An arginine flanked by a proline and a valine, on a loop beside a patch of hydrophobic strand residues, marks this site on the small ribosomal subunit protein uS8c from Bryopsidales. The starting design was a helical minibinder of 79 residues. Nothing here was measured: the structures were predicted, and each effect was computed from the predicted interface.

Target sequence: MTNDTISDVITRLRNASMLGVQTTTLPKTKSSQQILQILKQEGFIHDYKPLSVGSTKTLTGYQRSQPRPQPQFHVTFQPPRSSKPILTNLKRISRPGRRVYARQGEIPRVFGGLGIIILSTSCGMLTDKQAYQKGVGGEVVCSVW

Starting binder sequence: DPEIAALRAENFAEMIALNRTDPEMRRLFRENNRAYERYERAKADGRTSRREVRRLKRRWLRKLRKVARAFDRKRRARQ

The two are predicted to dock like this:
């Protein structure tokens, strides 16, 4: 269940982009932060920010009995007619039960200019370009086109 | 671009496996990666003319189509 959190993030982002909404929210996790950082750097999203969860300092008794909100990111997509690429294809590659790994130099550079591959490496999550430059391999997480 | 349709994310594991085991695919992937890196370096450089960047992009795309055709043939032959 928890090993598929990346698939949930991918699905939410793909669905939101296809619906043309300007914003969406995602659970704030180390994985979602790393993925969002790459997507922002590559221009597939405009921005992401953590959502405030409020201060517990002033909570009333009723509010204290409520479950705490889970931390989330607020994701902003590129506006229409932007010169930035639109997120049109976001697909999980390595899945629980069928992991896909690549060694250094095994990553086909077949999406260049049109999209990226995100890998989970010993250096953190990297694009295929970054992994190639650092000379590392890793788990092939998803494609972004 | 239909010519590169076989180079989809769902086939990525098979691409990696062929890169390991098939000398023709390994050569074609290497040539594609080299052409891509030359194009990317020239594009990022900012001092390379737009004409030269377009030439390098066309060269890379030719290599990419060769990869796609060979991969599609070998993938179908394994089915």
């Amino acid at each position: 269940m928890t090993n598929d959190t990346i698939s949930d993030v991918i699905t939410r982002l793909r669905n939101a982009s296809m619906l043309g909404v300007q914003t969406t929210t995602l659970p704030k996790t180390k994985s979602s932060q790393q993925i969002l950082q790459i997507l922002k750097q590559e221009g597939f999203i405009h921005d992401y920010k953590p959502l405030s969860v409020g201060s517990t300092k002033t909570l009333t008794g009723y509010q204290r009995s409520q479950p705490r909100p889970q931390p989330q990111f607020h994701v902003t997509f590129q506006p229409p007619r932007s010169s930035k690429p639109i997120l049109t294809n976001l697909k999980r590659i390595s899945r629980p039960g069928r992991r896909v790994y690549a060694r250094q130099g095994e990553i086909p550079r077949v999406f260049g200019g049109l999209g990226i591959i995100i890998l989970s490496t010993s250096c953190g999550m990297l694009t295929d370009k970054q992994a190639y430059q650092k000379g590392v391999g890793g788990e092939v997480v998803c494609s972004v086109w | 671009d239909p010519e590169i349709a076989a180079l989809r994310a769902e086939n990525f594991a098979e691409m990696i496996a062929l890169n390991r085991t098939d000398p023709e695919m390994r050569r074609l992937f290497r040539e594609n990666n080299r052409a891509y890196e030359r194009y990317e370096r020239a594009k990022a450089d900012g001092r390379t003319s737009r004409r030269e960047v377009r030439r390098l992009k066309r060269r890379w795309l030719r290599k990419l189509r060769k990869v796609a055709r060979a991969f599609d043939r070998k993938r179908r032959a394994r089915q």

Each mutant was made from the running best and compared with it. All changes were in the binder.

## Mutant 1: R20L

R20, in helix 2, lay against target E106 and formed a salt bridge with it. Once R20L was introduced, the predicted interaction weakened, and the starting design remained the running best. The mutant could not be placed on the target with confidence. Leucine cannot pair with a carboxylate, so losing the salt bridge was a plausible cause.

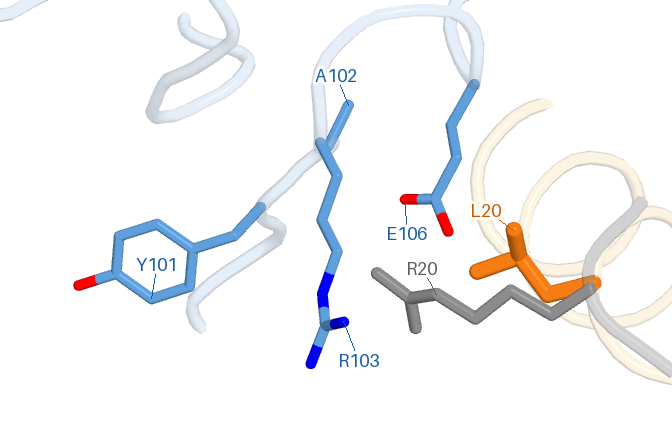
R20L laid onto the earlier design's pose, with the old side chain in gray, the new one in orange and target Y101, A102, R103 and E106 in blue. Only one of the repeated predictions is pictured each time, with dashes for its possible hydrogen bonds; the text counts only contacts that most of the models share.

## Mutant 2: L7K and Y36Q

L7, in helix 1, touched target V110, while Y36, in helix 3, rested on target R109 and G112. Together, L7K and Y36Q were expected to lower affinity, and neither was kept. No reliable binding pose emerged. Both changes replaced a packing side chain with a flexible polar one, and either could have loosened the hold on the loop.

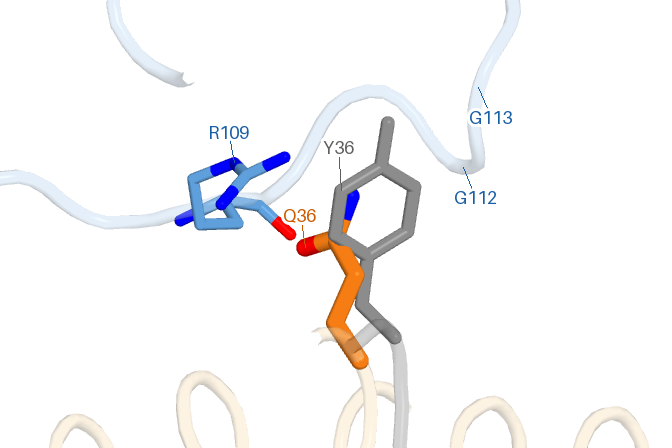
Y36Q with target R109, G112 and G113.

## Mutant 3: I16L

I16, in helix 2, packed against target A102 and E106. The model predicted that I16L left the interface about as strong as before, so isoleucine stayed. L16 met the same target residues, which suggested that this spot accepted a hydrophobic side chain of this size with either branching pattern.

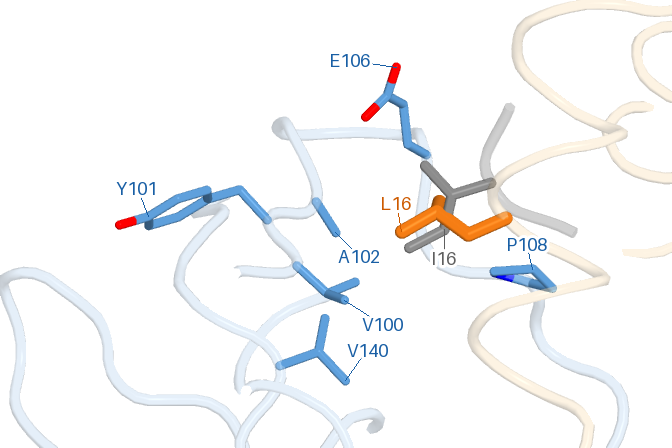
I16L with target V100, A102, E106 and their neighbors.

## Mutant 4: R8F

R8, in helix 1, only grazed target F111. The predicted effect of R8F on binding was favorable, and this mutant became the running best. F8 packed on target V110, which binder L7 released, and binder A5 and A6 settled against target W145, with A5 also reaching F111. An aromatic ring probably suited this hydrophobic stretch of loop better than a charge did, and helped seat helix 1.

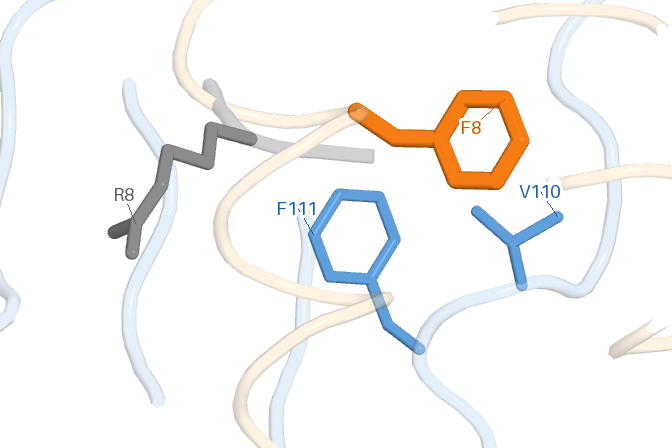
R8F with target V110 and F111.

## Mutant 5: I16T

In the running best, I16 contacted target E106 and I107. With I16T introduced, the modelled interaction weakened, and the change was dropped. T16 merely brushed target V100, Y101 and E106, and binder F12 lost touch with target I107 and F111. Since leucine had been tolerated, threonine was probably too small or too polar for the space.

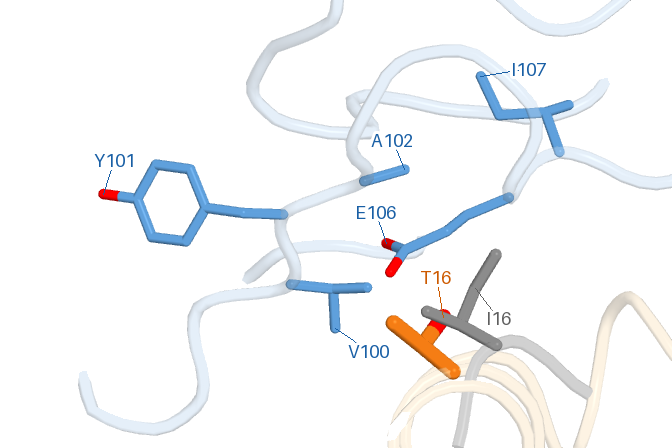
I16T with target V100, Y101, E106 and I107.

## Mutant 6: A9G and N33D

A9, in helix 1, packed on target F111. N33, in helix 3, lay against target R109 and hydrogen-bonded to its backbone. A9G with N33D was expected to raise affinity, and both were carried forward.

The G9 backbone hydrogen-bonded to target S143, and neighboring binder E10 gained a backbone hydrogen bond to target K91 and packing on W145. D33 kept the old contacts and added target P108. Removing the methyl group may have let helix 1 approach the strands, while aspartate may have suited the positive charge of R109. The two contributions could not be separated.

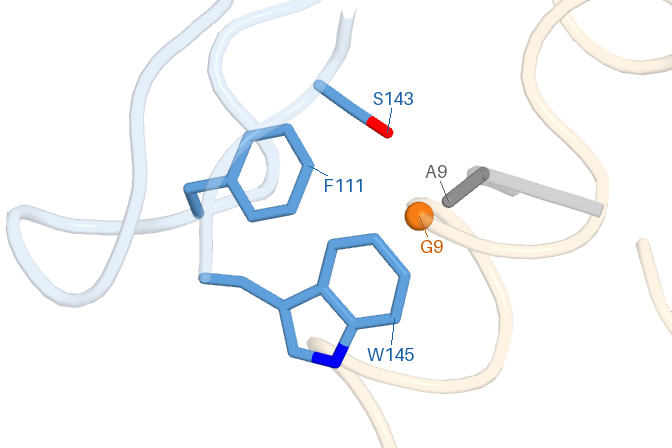
A9G with target F111, S143 and W145.

## Mutant 7: F12E and R20K

F12, in helix 2, sat among target I93, I107, F111, I117 and V140. R20 paired with target E106 and hydrogen-bonded to the Y101 backbone. The model predicted that F12E with R20K greatly weakened the interface, and the pair was discarded.

E12 found polar partners in target K91 and S143, but of the hydrophobic cluster it retained only I93. K20 kept the backbone bond without the salt bridge, and binder G9 lost its bond to target S143. A charge in a greasy pocket was the likeliest cost, though the lysine may have contributed.

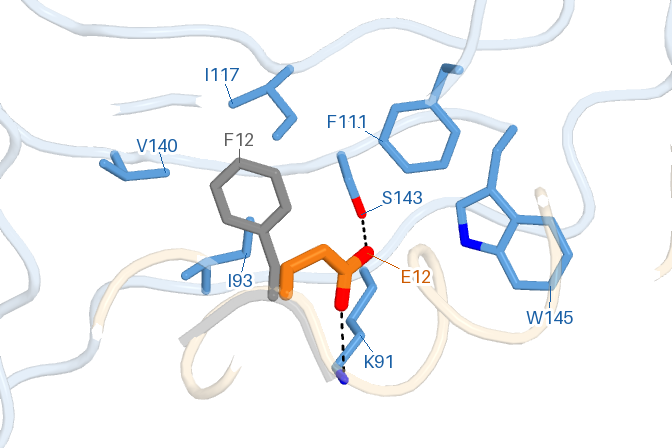
F12E with target K91, I93, I117, S143 and surrounding residues.

## Mutant 8: A5S and E10L

In helix 1, A5 touched target F111 and W145. E10 packed on W145 and held target K91 through both a salt bridge and a backbone hydrogen bond. The computed effect of A5S with E10L was strongly detrimental, so the running best stood. S5 made no lasting contact, L10 hardly reached K91, and the bond from binder G9 to target S143 disappeared. Helix 1 seemed to have slipped, through either change or both.

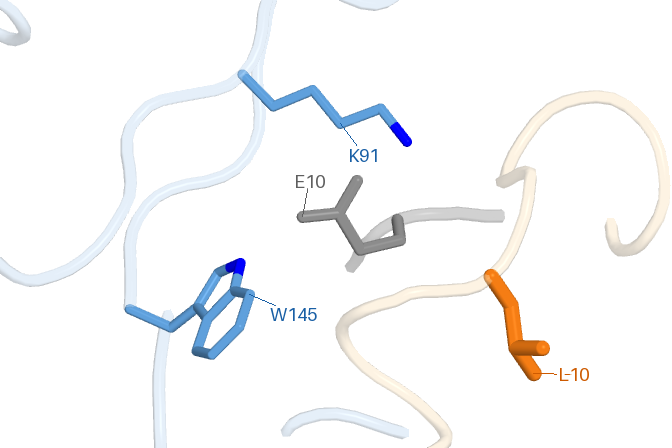
E10L with target K91 and W145.

## Mutant 9: D1E

D1, at the binder's N terminus, made only glancing contact with target L114. After D1E, the predicted interaction persisted essentially unaltered, and the change was not kept. E1 was just as marginal, as might be expected when one acid replaces another at the edge of an interface.

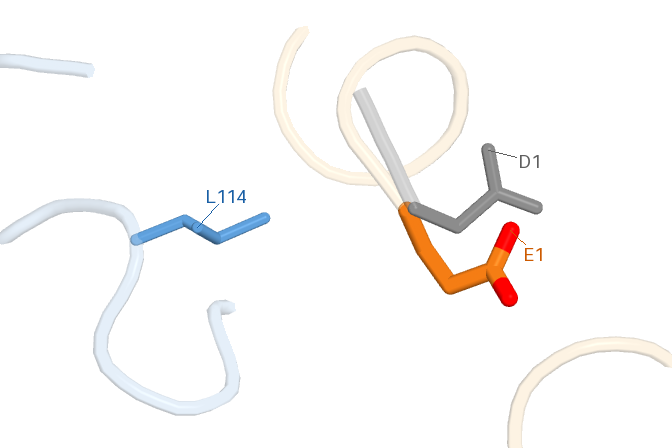
D1E with target L114.

## Mutant 10: F12V and E40Q

F12 occupied the target's hydrophobic cluster around I93 and I117, whereas E40, in helix 3, had no stable partner on the target in the running best. F12V with E40Q was expected to raise affinity, and this became the new running best.

V12 touched just I93 and I117, but binder I16 gained target V140, N19 gained P108 and A5 gained L114. Q40 still had no steady contact. A smaller residue at position 12 may have let its neighbors settle closer, although an effect of removing the charge at position 40 could not be excluded.

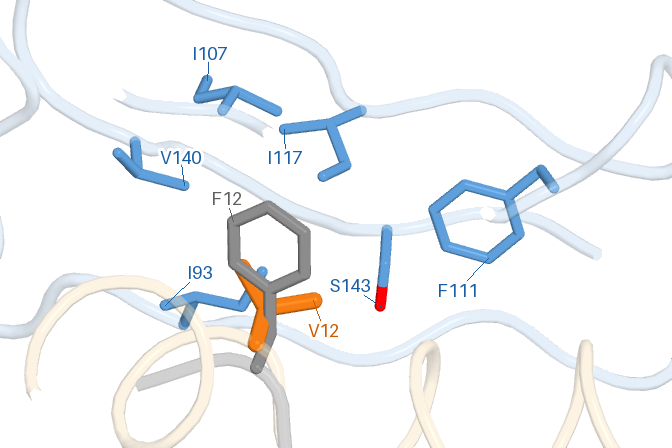
F12V with target I93, I117, V140 and nearby residues.

## Mutant 11: F29W

F29, in helix 3, covered target P108 and V110. According to the model, F29W weakened the interface, so phenylalanine stayed. W29 covered the same residues, but binder I16 and N19 lost their packing on target V140 and P108, and binder N32 lost its bond to the target R109 backbone. The larger ring may have nudged its neighbors away.

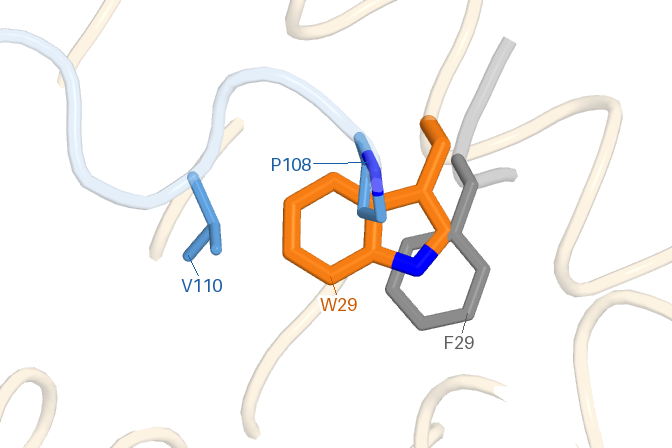
F29W with target P108 and V110.

## Mutant 12: V12L and E37R

V12 packed on target I93 and I117. E37, in helix 3, formed a salt bridge with target R109 and a hydrogen bond with Y132. The predicted effect of V12L with E37R was detrimental, and neither was retained. L12 kept valine's contacts and added target V140, while R37 only skimmed Y132. Replacing a salt bridge with like charges near R109 was the more obvious suspect, but the extra bulk of leucine was not tested alone.

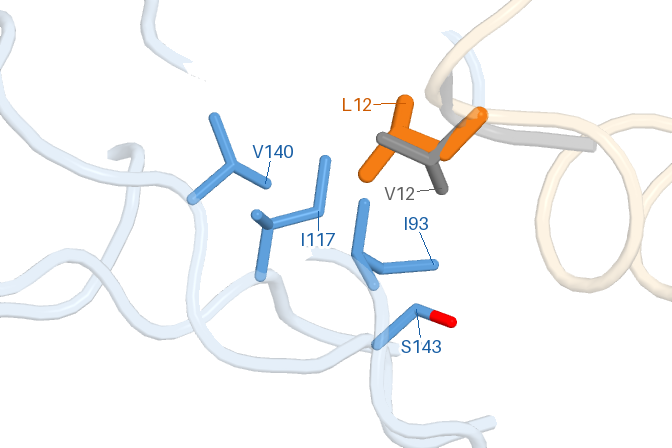
V12L with target I93, I117, V140 and S143.

## Mutant 13: F29P and Y36M

In helix 3, F29 lay over target P108 and V110, and Y36 over R109 and G112. Once F29P and Y36M were introduced, the computed interaction weakened, leaving the running best in place. P29 still touched P108 and V110, but M36 scarcely met R109, and binder N19 and D33 lost their hydrogen bonds to the target backbone. Proline may have distorted the helix, or methionine may have lacked the flat face needed against the loop.

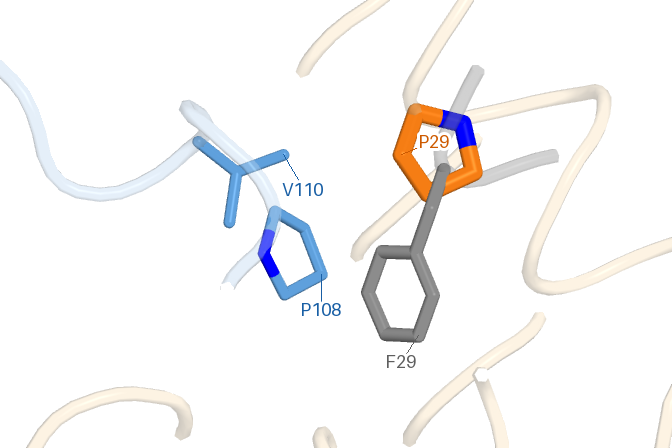
F29P with target P108 and V110.

## Mutant 14: F8R

F8 packed against target V110. F8R, a return to the starting residue, was expected to lower affinity sharply and was not kept. R8 lay on target W145 instead, binder A5 and A6 both lost that tryptophan, and binder L7 returned to V110. This mirrored mutant 4 and supported the inference that the phenylalanine set the position of helix 1.

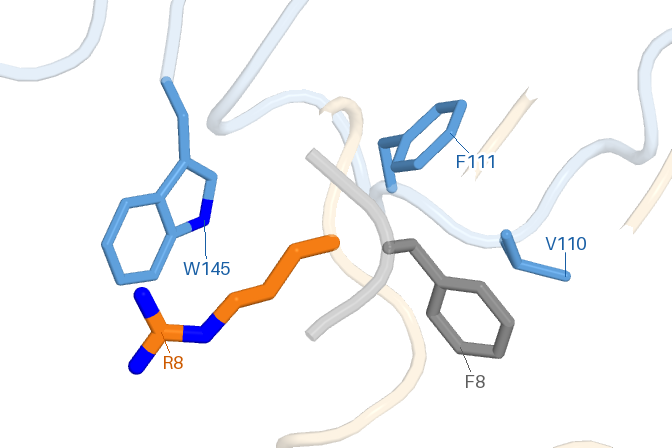
F8R with target V110, F111 and W145.

## Mutant 15: G9A and V12I

G9 hydrogen-bonded through its backbone to target S143, and V12 touched target I93 and I117. The model predicted a weaker interface for G9A with V12I, and both were dropped. A9 packed on target W145 in place of the S143 bond, and binder E10 lost its salt bridge to target K91. I12 had the same partners as valine. Each change added one carbon where the fit was probably already tight, with the altered contacts pointing more toward position 9.

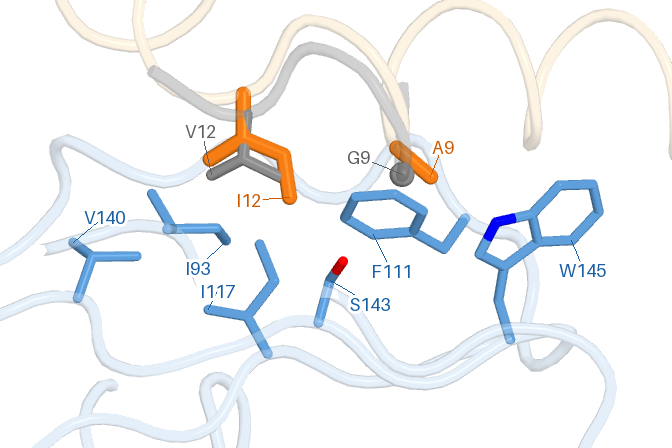
G9A and V12I with target I93, I117, S143 and W145.

## Mutant 16: E10M and D33E

E10 engaged target K91 and W145, while D33 packed on target R109 and hydrogen-bonded to its backbone. The modelled effect of E10M with D33E was strongly detrimental, so the running best was unchanged.

M10 hardly touched K91. E33 gained a salt bridge to R109 but gave up the backbone bond, and binder N32 and Y36 also lost their contacts with that arginine. The new ion pair apparently could not offset these losses, and either change might have driven the result.

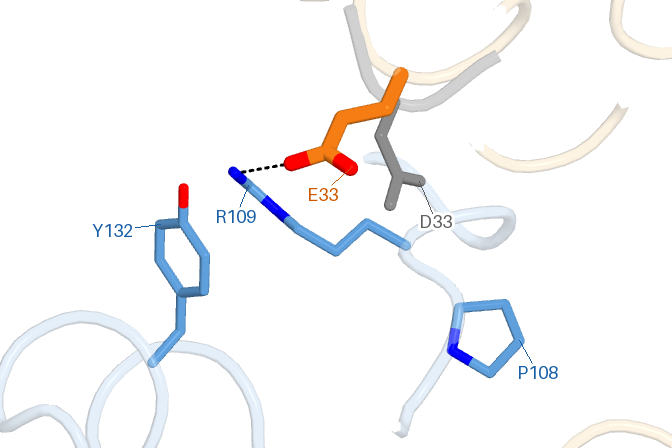
D33E with target P108, R109 and Y132.

## Mutant 17: E10P

E10 had a salt bridge and a backbone hydrogen bond to target K91, and packed on W145. With E10P introduced, the predicted interaction stayed about the same, and glutamate was retained. P10 lost the salt bridge but kept the backbone bond and the W145 packing. The charge therefore seemed dispensable. The leucine and methionine mutants had lost those other contacts as well, although each carried a second change.

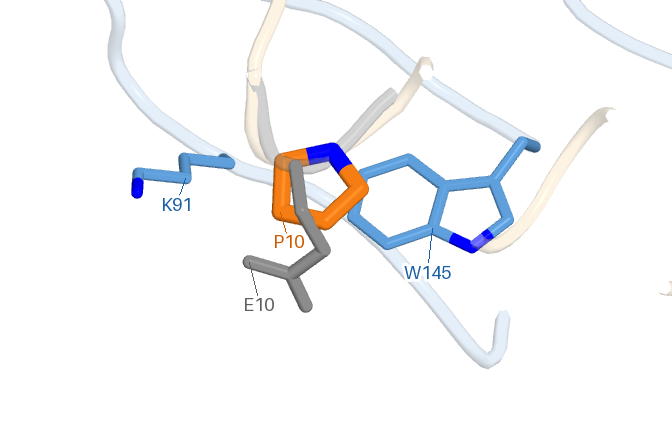
E10P with target K91 and W145.

## The final design

The best design overall was mutant 10, which carried R8F, A9G, F12V, N33D and E40Q. Its interface was predicted with confidence and computed to be far better than that of the starting design.

Final binder sequence: DPEIAALFGENVAEMIALNRTDPEMRRLFRENDRAYERYQRAKADGRTSRREVRRLKRRWLRKLRKVARAFDRKRRARQ

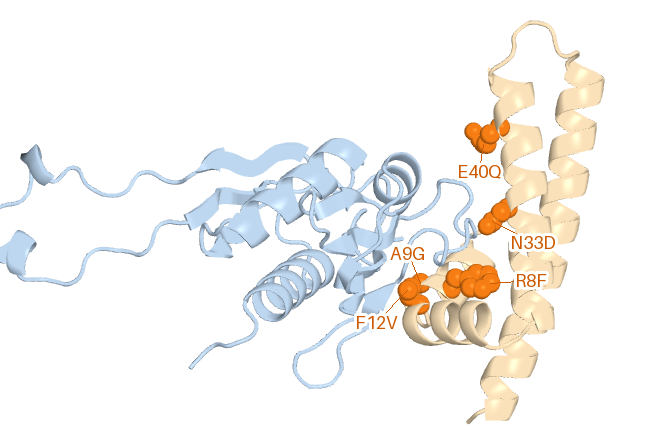
The whole final complex, with the target in pale blue, the binder in pale orange and the side chains that differ from the start as orange spheres.

## What the target wants

In helix 1, the predictions favored phenylalanine at binder position 8, against target V110, and a close approach to the target strands. The best design made that approach with alanines at 5 and 6 on target W145, glycine at 9 beside S143, and a backbone bond from position 10 to K91, which glutamate or proline could supply.

In helix 2, they favored a compact hydrophobic residue at 12 against target I93 and I117, isoleucine or leucine at 16, and arginine at 20 opposite target E106. In helix 3, they favored phenylalanine at 29 over target P108 and V110, with aspartate at 33, tyrosine at 36 and glutamate at 37 gathered around target R109. Binder N19 and N32 bonded to the loop's backbone and W60 and L64 packed on the loop, but these positions were never varied.

The predictions argued directly against arginine at 8, threonine at 16, leucine at 20 and tryptophan at 29. Less certainly, because the evidence came from paired changes, they disfavored a charge at 12, extra bulk at 9 or 12, leucine or methionine at 10, a longer acid at 33, loss of the ring at 36 and a positive charge at 37.